Researcher: The target is a stress-response A/B barrel domain-containing protein from Pseudonocardia: MLSHTVLFRLRRPFDDEQRAEFVAALRTFAAEAPLTAGPMTVTVNLGVRDPANARFADAALSATFTDAETFTSYLKHPRHQVLATEVLEPACASWLSLQAEVS

The starting binder is a nanobody: QVQLVESGGGLVRPGGSLRLSCAASGSTSGINNMGWYRQAPGKQRELVARIYPRFPPEYADSVKGRFTISRDNAKNAVYLQMNSLKPEDTAVYYCNARVYDDGIYDYWGQGTQVTVSS

The predicted pose of the binder on its target:
């Protein structure tokens, strides 16, 4: 099993409505995410710490995949490409992605 | 196929203004976002501004507050209002359109020269 986690930082300035639009787009994608081995989870920074701090992400996606081949197919899937180009590229300043083996 | 034609470049003194226009023609229904890039001699092409359907425009740090991108969807045109021009803004400016179809395609114009000189 492969665990996939991505932490996103939004461009600044981004107001509350623009942030809500981004989160809604992530949740819409996650509800029918292709090729996952279970649900895809969207999480949002609670703002407990200063959200402007560069060390903190604004949101995250988490999912599992059967293997690396399936994950590679997920990255190439048209629905993922639409997310990347219509949502992630326009809204994000940066992201950090991790693929890890689940033991 | 998408064809892009830039216009509005020219010679201007420091502190002046120019407005670039880019018109798209051909199979334009798939154009998602459009932008302006620039390339100075001996440098790599860099993003200047890009306009998106759902999210705010993106600007290079060096042009924030001076340049404004806008789009007329009915005309399939994108504009770049360039104010408070500096010699460092001298470059060939290229229009870009990104089309989503059975893949992701970038289309480029031929470029328009902007020269900022005393």
């Amino acid at each position: 099993m492969l665990s996939h986690t991505v932490l996103f930082r939004l461009r600044r300035p981004f107001d509350d409505e623009q942030r809500a639009e981004f989160v809604a787009a992530l949740r819409t994608f996650a509800a029918e995410a292709p090729l996952t081995a279970g649900p895809m989870t969207v999480t949002v920074n609670l703002g407990v710490r200063d959200p402007a701090n560069a060390r903190f992400a604004d949101a995250a996606l988490s999912a599992t995949f059967t293997d690396a081949e399936t994950f590679t197919s997920y990255l190439k899937h048209p629905r993922h490409q639409v997310l990347a180009t219509e949502v992630l590229e326009p809204a994000c300043a940066s992201w950090l992605s991790l693929q890890a083996e689940v033991s | 196929q998408v064809q892009l034609v830039e216009s509005g470049g020219g010679l201007v003194r420091p502190g002046g203004s120019l407005r670039l226009s880019c018109a798209a023609s051909g199979s334009t229904s798939g154009i998602n976002n459009m932008g302006w890039y620039r390339q100075a001699p001996g440098k790599q092409r860099e993003l200047v501004a890009r306009i998106y359907p759902r999210f705010p425009p993106e600007y290079a740090d060096s042009v924030k507050g001076r340049f404004t991108i806008s789009r007329d969807n009915a005309k399939n045109a994108v504009y770049l209002q360039m104010n408070s021009l500096k010699p460092e803004d001298t470059a060939v400016y290229y229009c870009n359109a990104r089309v989503y179809d059975d893949g992701i395609y970038d289309y480029w114009g031929q470029g328009t020269q902007v020269t900022v000189s005393s």

Where do they meet?

Modeller: On a mostly helical surface. In the binder's CDR2, Phe55 nestles among target Phe14, Glu21, Phe22, Val87, Pro90 and Ala91, while Arg54 pairs with target Glu21. CDR3 reaches target Thr85 and Glu89. Numbering is sequential along each chain, without an antibody scheme. Structures and binding changes alike are computed, not measured.

Researcher: Does tyrosine in place of the binder's Phe55 bring stronger binding than our baseline, the starting design?

Modeller: No, predicted binding weakens. The variant has no reliable pose, but the largely nonpolar pocket around phenylalanine may accommodate an added hydroxyl poorly.

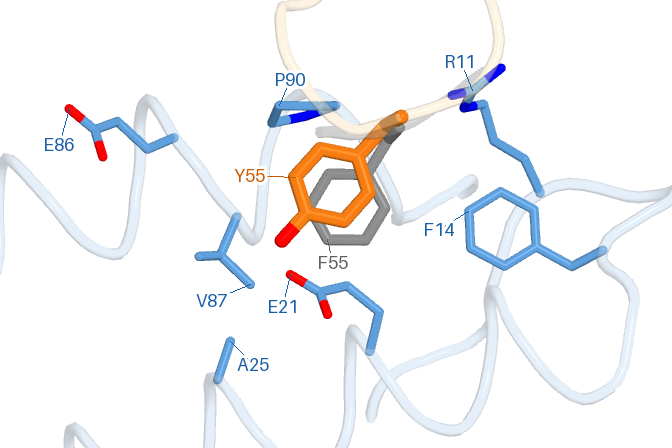
Tyrosine in place of Phe55, overlaid on the earlier pose near target Phe14, Val87 and Pro90, with the old side chain gray, the new one orange and target residues blue. Only one of the repeated predictions is pictured each time, with dashes for its possible hydrogen bonds; a bond that most other predictions lack is treated as absent in the text.

Researcher: Evaluate lysine in place of Tyr52.

Modeller: It probably underperforms the baseline. Tyrosine rests against target Pro90, and a flexible, charged chain may replace that ring poorly. Where lysine would sit is uncertain.

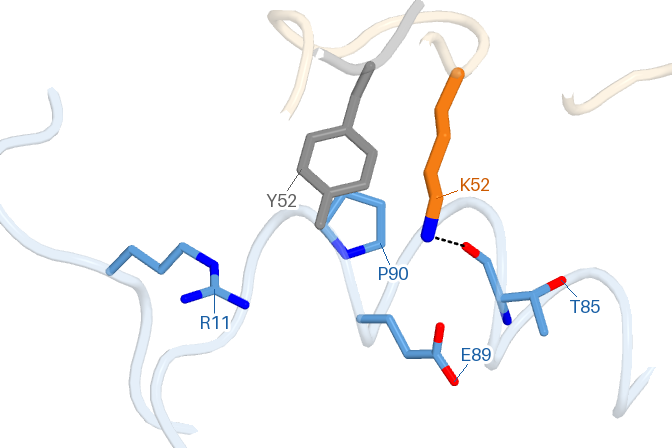
Lysine in place of Tyr52, with target Glu89 and Pro90.

Researcher: Does tyrosine in place of Arg54 raise, lower or preserve binding?

Modeller: The prediction is that it lowers it. Neutral tyrosine cannot keep arginine's salt bridge to target Glu21, a plausible cause, though the new contacts are unresolved.

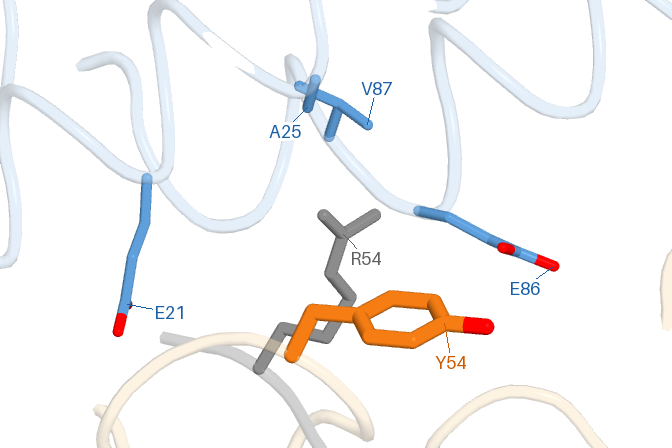
Tyrosine in place of Arg54, with target Glu21 and Ala25.

Researcher: Any binding benefit from leucine in place of Asn32, together with glycine in place of Asp101?

Modeller: Yes, a predicted benefit, and both enter the baseline. In CDR1, asparagine only grazes target Glu86, whereas leucine lies against Thr85 and Glu86. Binder position 101 has no lasting contact either way, but its neighbour Tyr100 gains one with target Pro78. Extra buried surface or a more pliable CDR3 could be responsible; this step cannot separate them.

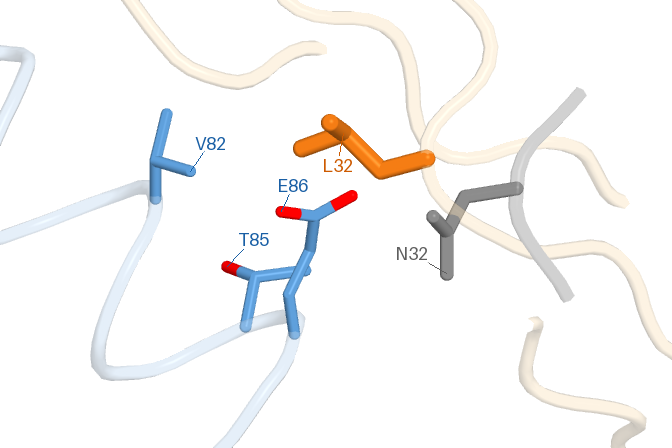
Leucine in place of Asn32, with target Val82, Thr85 and Glu86.

Researcher: Should I prioritize valine in place of Phe55?

Modeller: No, predicted binding falls sharply. No dependable pose emerges, but valine is presumably too short to span the pocket from target Phe14 to Pro90 as the ring does.

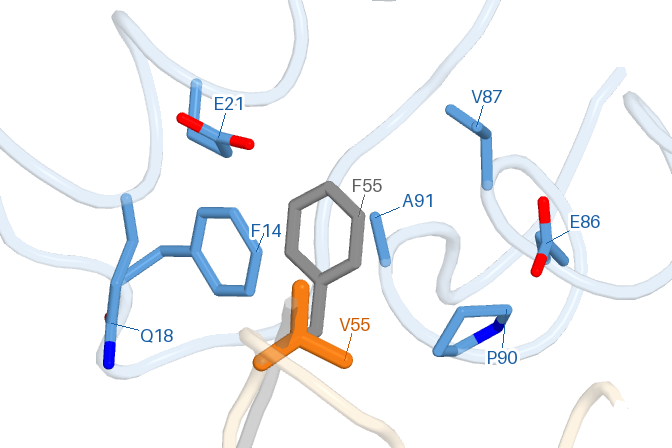
Valine in place of Phe55, overlaid on the earlier pose near target Phe14, Val87 and Pro90.

Researcher: I wonder how lysine in place of Arg50, plus isoleucine in place of Arg54, affects recognition.

Modeller: Modelled recognition suffers greatly. In the baseline, Arg50 merely brushes target Glu89, while Arg54 pairs with target Glu21. Removing that pairing may again hurt, but with two substitutions and no trustworthy pose, the blame stays open.

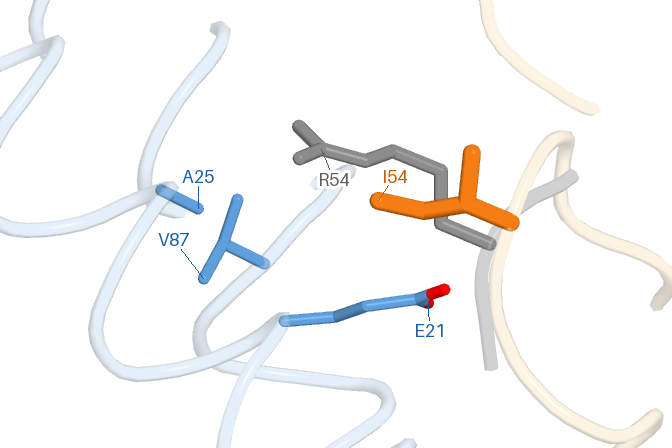
Isoleucine in place of Arg54, with target Glu21, Ala25 and Val87.

Researcher: Does lysine in place of Phe55 strengthen binding?

Modeller: No, it is expected to weaken severely. Lysine's placement is unclear. It would probably sacrifice the ring's packing against target Phe14, Phe22 and Val87, and burying a charge among such residues is costly.

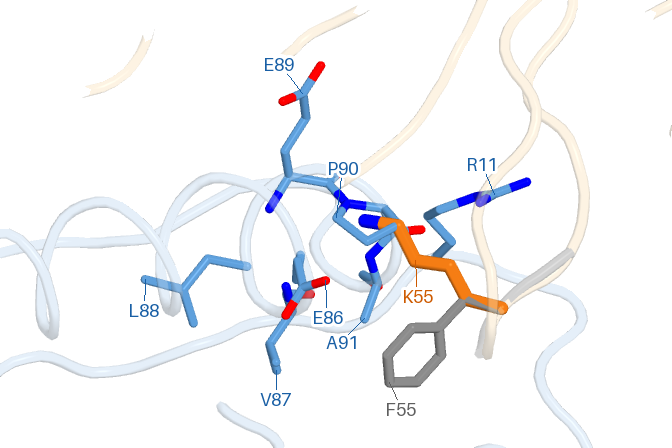
Lysine in place of Phe55, overlaid on the earlier pose near target Glu86, Val87 and Pro90.

Researcher: Evaluate tyrosine in place of Arg50 with arginine in place of Pro57.

Modeller: The pair probably underperforms the baseline by a wide margin. Arg50 has only a marginal contact with target Glu89, and Pro57's backbone hydrogen-bonds to target Arg11. Losing proline's rigidity might unsettle CDR2, but there is no reliable pose to explain the result.

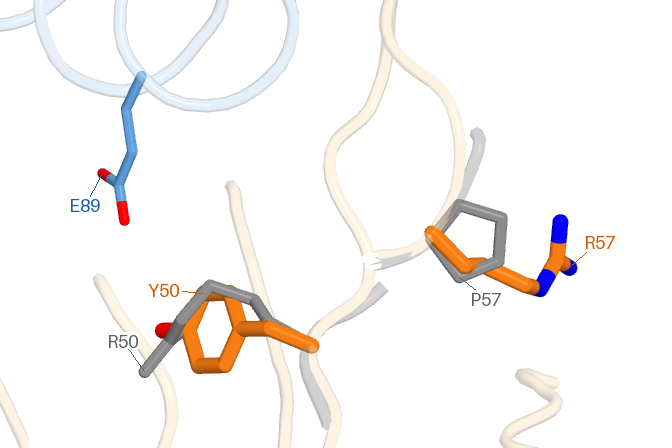
Tyrosine in place of Arg50 and arginine in place of Pro57, overlaid on the earlier pose near target Glu89.

Researcher: Indicate whether leucine in place of Tyr100 raises, lowers or preserves binding.

Modeller: It raises predicted binding and joins the baseline. In CDR3, tyrosine touches target Pro78 and Val82, while leucine keeps only Val82. An aliphatic chain may fit that valine more neatly, although the contacts alone don't explain the gain.

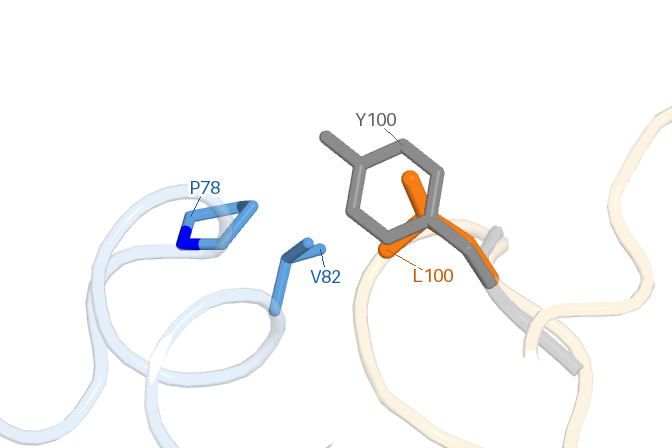
Leucine in place of Tyr100, with target Pro78 and Val82.

Researcher: Any benefit from histidine in place of Arg98?

Modeller: None. It's a large predicted liability. Arginine's salt bridge to target Glu89 gives way to packing against Thr85, and binder Tyr52 also loses its hydrogen bond and packing with Glu89. Shorter and mostly neutral, histidine seems unable to hold that network together.

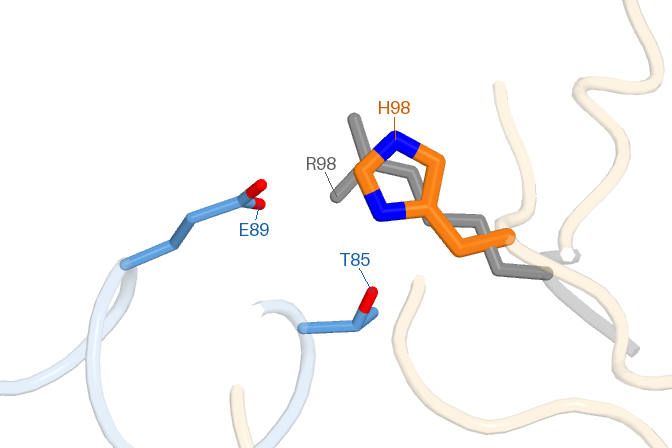
Histidine in place of Arg98, with target Thr85 and Glu89.

Researcher: Should I prioritize glutamine in place of both Pro57 and Arg98?

Modeller: No, computed binding falls steeply, and the pose is uncertain. Pro57 has no persistent contact in this baseline, whereas Arg98 pairs with target Glu89. Losing that charge would fit the histidine result, though replacing proline may contribute.

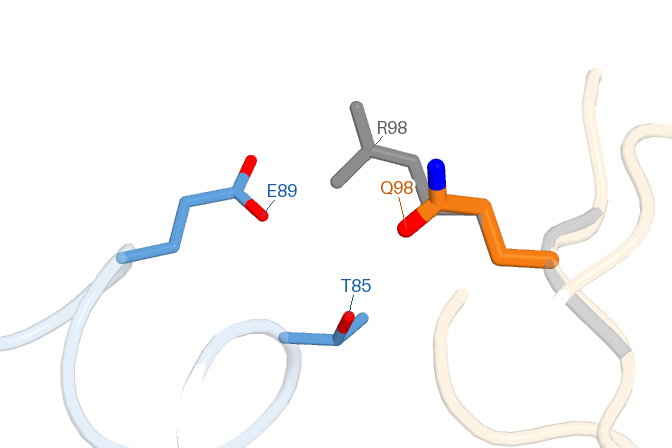
Glutamine in place of Arg98, overlaid on the earlier pose near target Thr85 and Glu89.

Researcher: Help me understand how leucine in place of Glu58, with valine in place of Ile104, affects recognition.

Modeller: Predicted recognition improves, and both are carried forward. Glu58 sits near the like charge of target Glu89; leucine instead fits against target Arg11, Glu89 and Pro90. Valine keeps isoleucine's contact with target Gln81, adding a backbone hydrogen bond to it and packing against Val82. Elsewhere, binder Asn33 and Arg98 gain hydrogen bonds to target Thr85, and binder Pro56 meets target Phe14. Relieving repulsion plausibly helps, but neither substitution is tested alone.

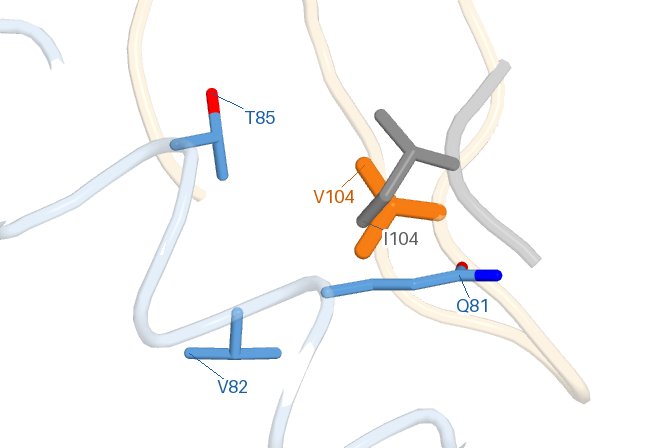
Valine in place of Ile104, with target Gln81, Val82 and Thr85.

Researcher: Does isoleucine in place of Tyr52 give stronger binding than this baseline?

Modeller: No, modelled binding weakens greatly. Isoleucine touches target Glu86 and Pro90 but gives up tyrosine's hydrogen bond and packing with Glu89. Binder Pro53 loses target Glu86, and binder Phe55 and Pro56 lose target Phe14, suggesting that tyrosine helps seat the whole loop.

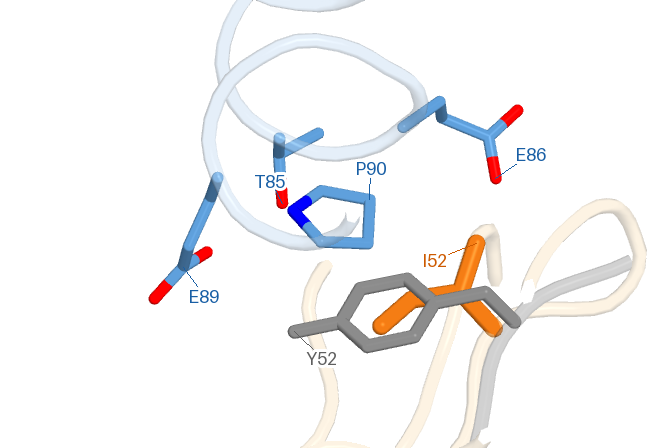
Isoleucine in place of Tyr52, with target Glu86, Glu89 and Pro90.

Researcher: Evaluate tryptophan in place of Phe55 alongside asparagine in place of Leu58.

Modeller: This probably falls far below the baseline. Tryptophan retains most pocket contacts and hydrogen-bonds to target Glu86's backbone, but loses Val87. Asparagine trades leucine's packing for a hydrogen bond to target Arg11. Binder Pro53, Arg54 and Pro56 also lose packing. The new bonds apparently cannot offset a poorer fit, which either substitution could cause.

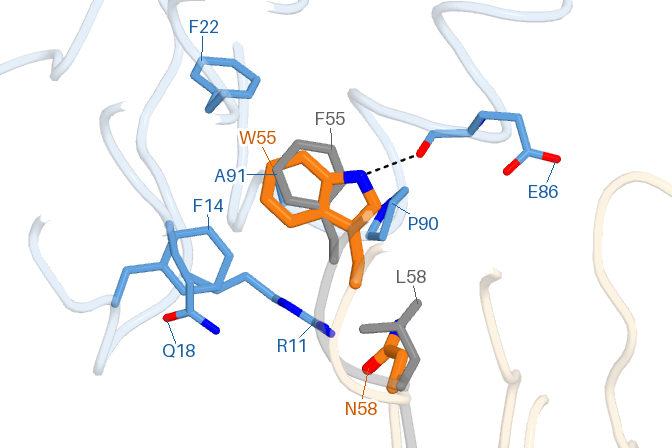
Tryptophan in place of Phe55 and asparagine in place of Leu58, with target Arg11, Phe14, Glu86 and Pro90.

Researcher: Does valine in place of both Asn33 and Leu100 raise, lower or preserve binding?

Modeller: It lowers expected binding. CDR1's position 33 swaps hydrogen bonds with target Thr85 for packing, while position 100 still touches target Val82. Binder Arg98 settles against Thr85 and loses its salt bridge to target Glu89, and binder Pro53 and Pro56 shed contacts. These indirect losses may matter, but can't be traced to either valine.

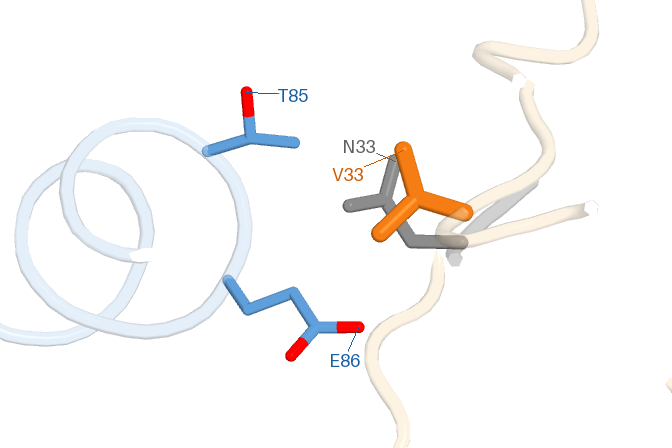
Valine in place of Asn33, with target Thr85 and Glu86.

Researcher: Any benefit from aspartate in place of Asn33?

Modeller: No clear benefit or harm is predicted, so asparagine stays. Aspartate loses the hydrogen bonds to target Thr85 and lies against Glu86 despite their like charges. Binder Arg98 trades its Thr85 hydrogen bond for packing, and binder Pro53 loses Glu86. The contacts don't explain this tolerance, but asparagine's hydrogen bonds appear dispensable.

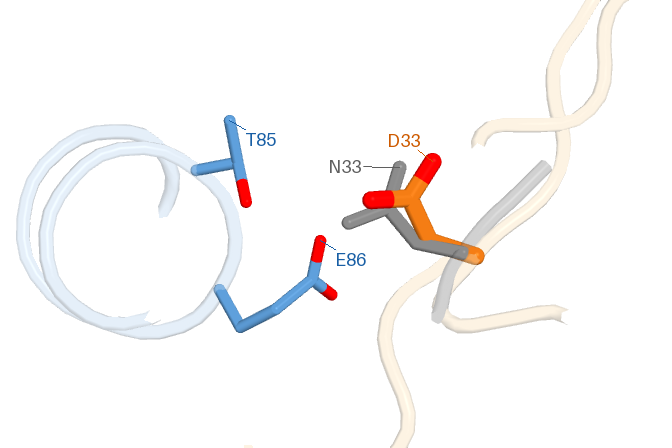
Aspartate in place of Asn33, with target Thr85 and Glu86.

Researcher: Should I prioritize lysine in place of Asn33?

Modeller: No, predicted binding drops heavily. Lysine replaces the hydrogen bonds with packing against target Thr85 and a salt bridge to Glu89. Binder Leu32, Arg50 and Arg98 gain packing, but Pro53 loses target Glu86, Leu58 loses target Pro90, and Arg98's hydrogen bond to Thr85 disappears. Perhaps a long cation crowds a region that Arg98 already serves.

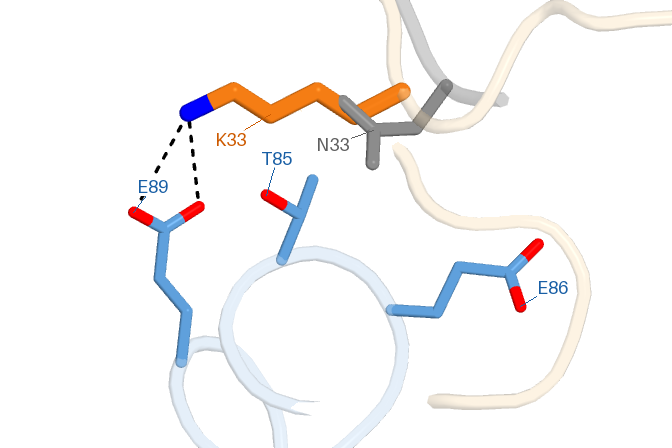
Lysine in place of Asn33, with target Thr85, Glu86 and Glu89.

Researcher: Which design comes out best overall?

Modeller: The one carrying Leu32, Leu58, Leu100, Gly101 and Val104. Its interface is confidently modelled, and it is predicted to bind far better than the start: QVQLVESGGGLVRPGGSLRLSCAASGSTSGILNMGWYRQAPGKQRELVARIYPRFPPLYADSVKGRFTISRDNAKNAVYLQMNSLKPEDTAVYYCNARVLGDGVYDYWGQGTQVTVSS

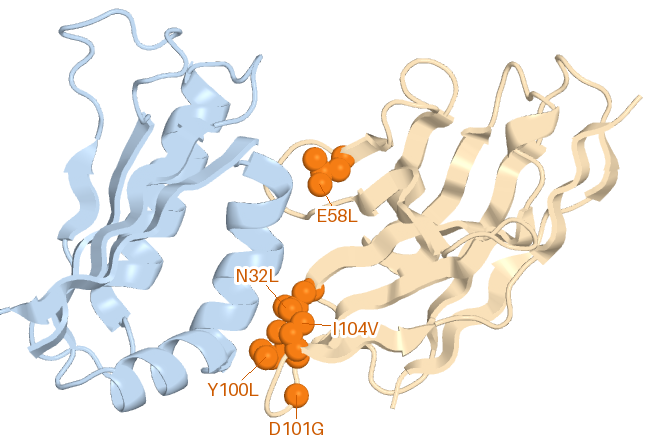
The whole final complex, with the target pale blue, the binder pale orange and side chains that differ from the start as orange spheres.

Researcher: What does this target want from a binder?

Modeller: The predictions favor phenylalanine at binder position 55 for the nonpolar pocket, tyrosine at 52 against target Glu89 and Pro90, and arginines at 54 and 98 to pair with target Glu21 and Glu89. Around that core they favor aliphatic side chains: leucine at 100 and, on evidence from paired substitutions only, leucines at 32 and 58 and valine at 104.

They argue against shrinking the binder's Phe55 or making it more polar, removing the ring at 52, or neutralizing either arginine, and possibly against an acid at 58. Position 33 accepts small, polar asparagine or aspartate, but lysine is best avoided there, even though it forms a salt bridge.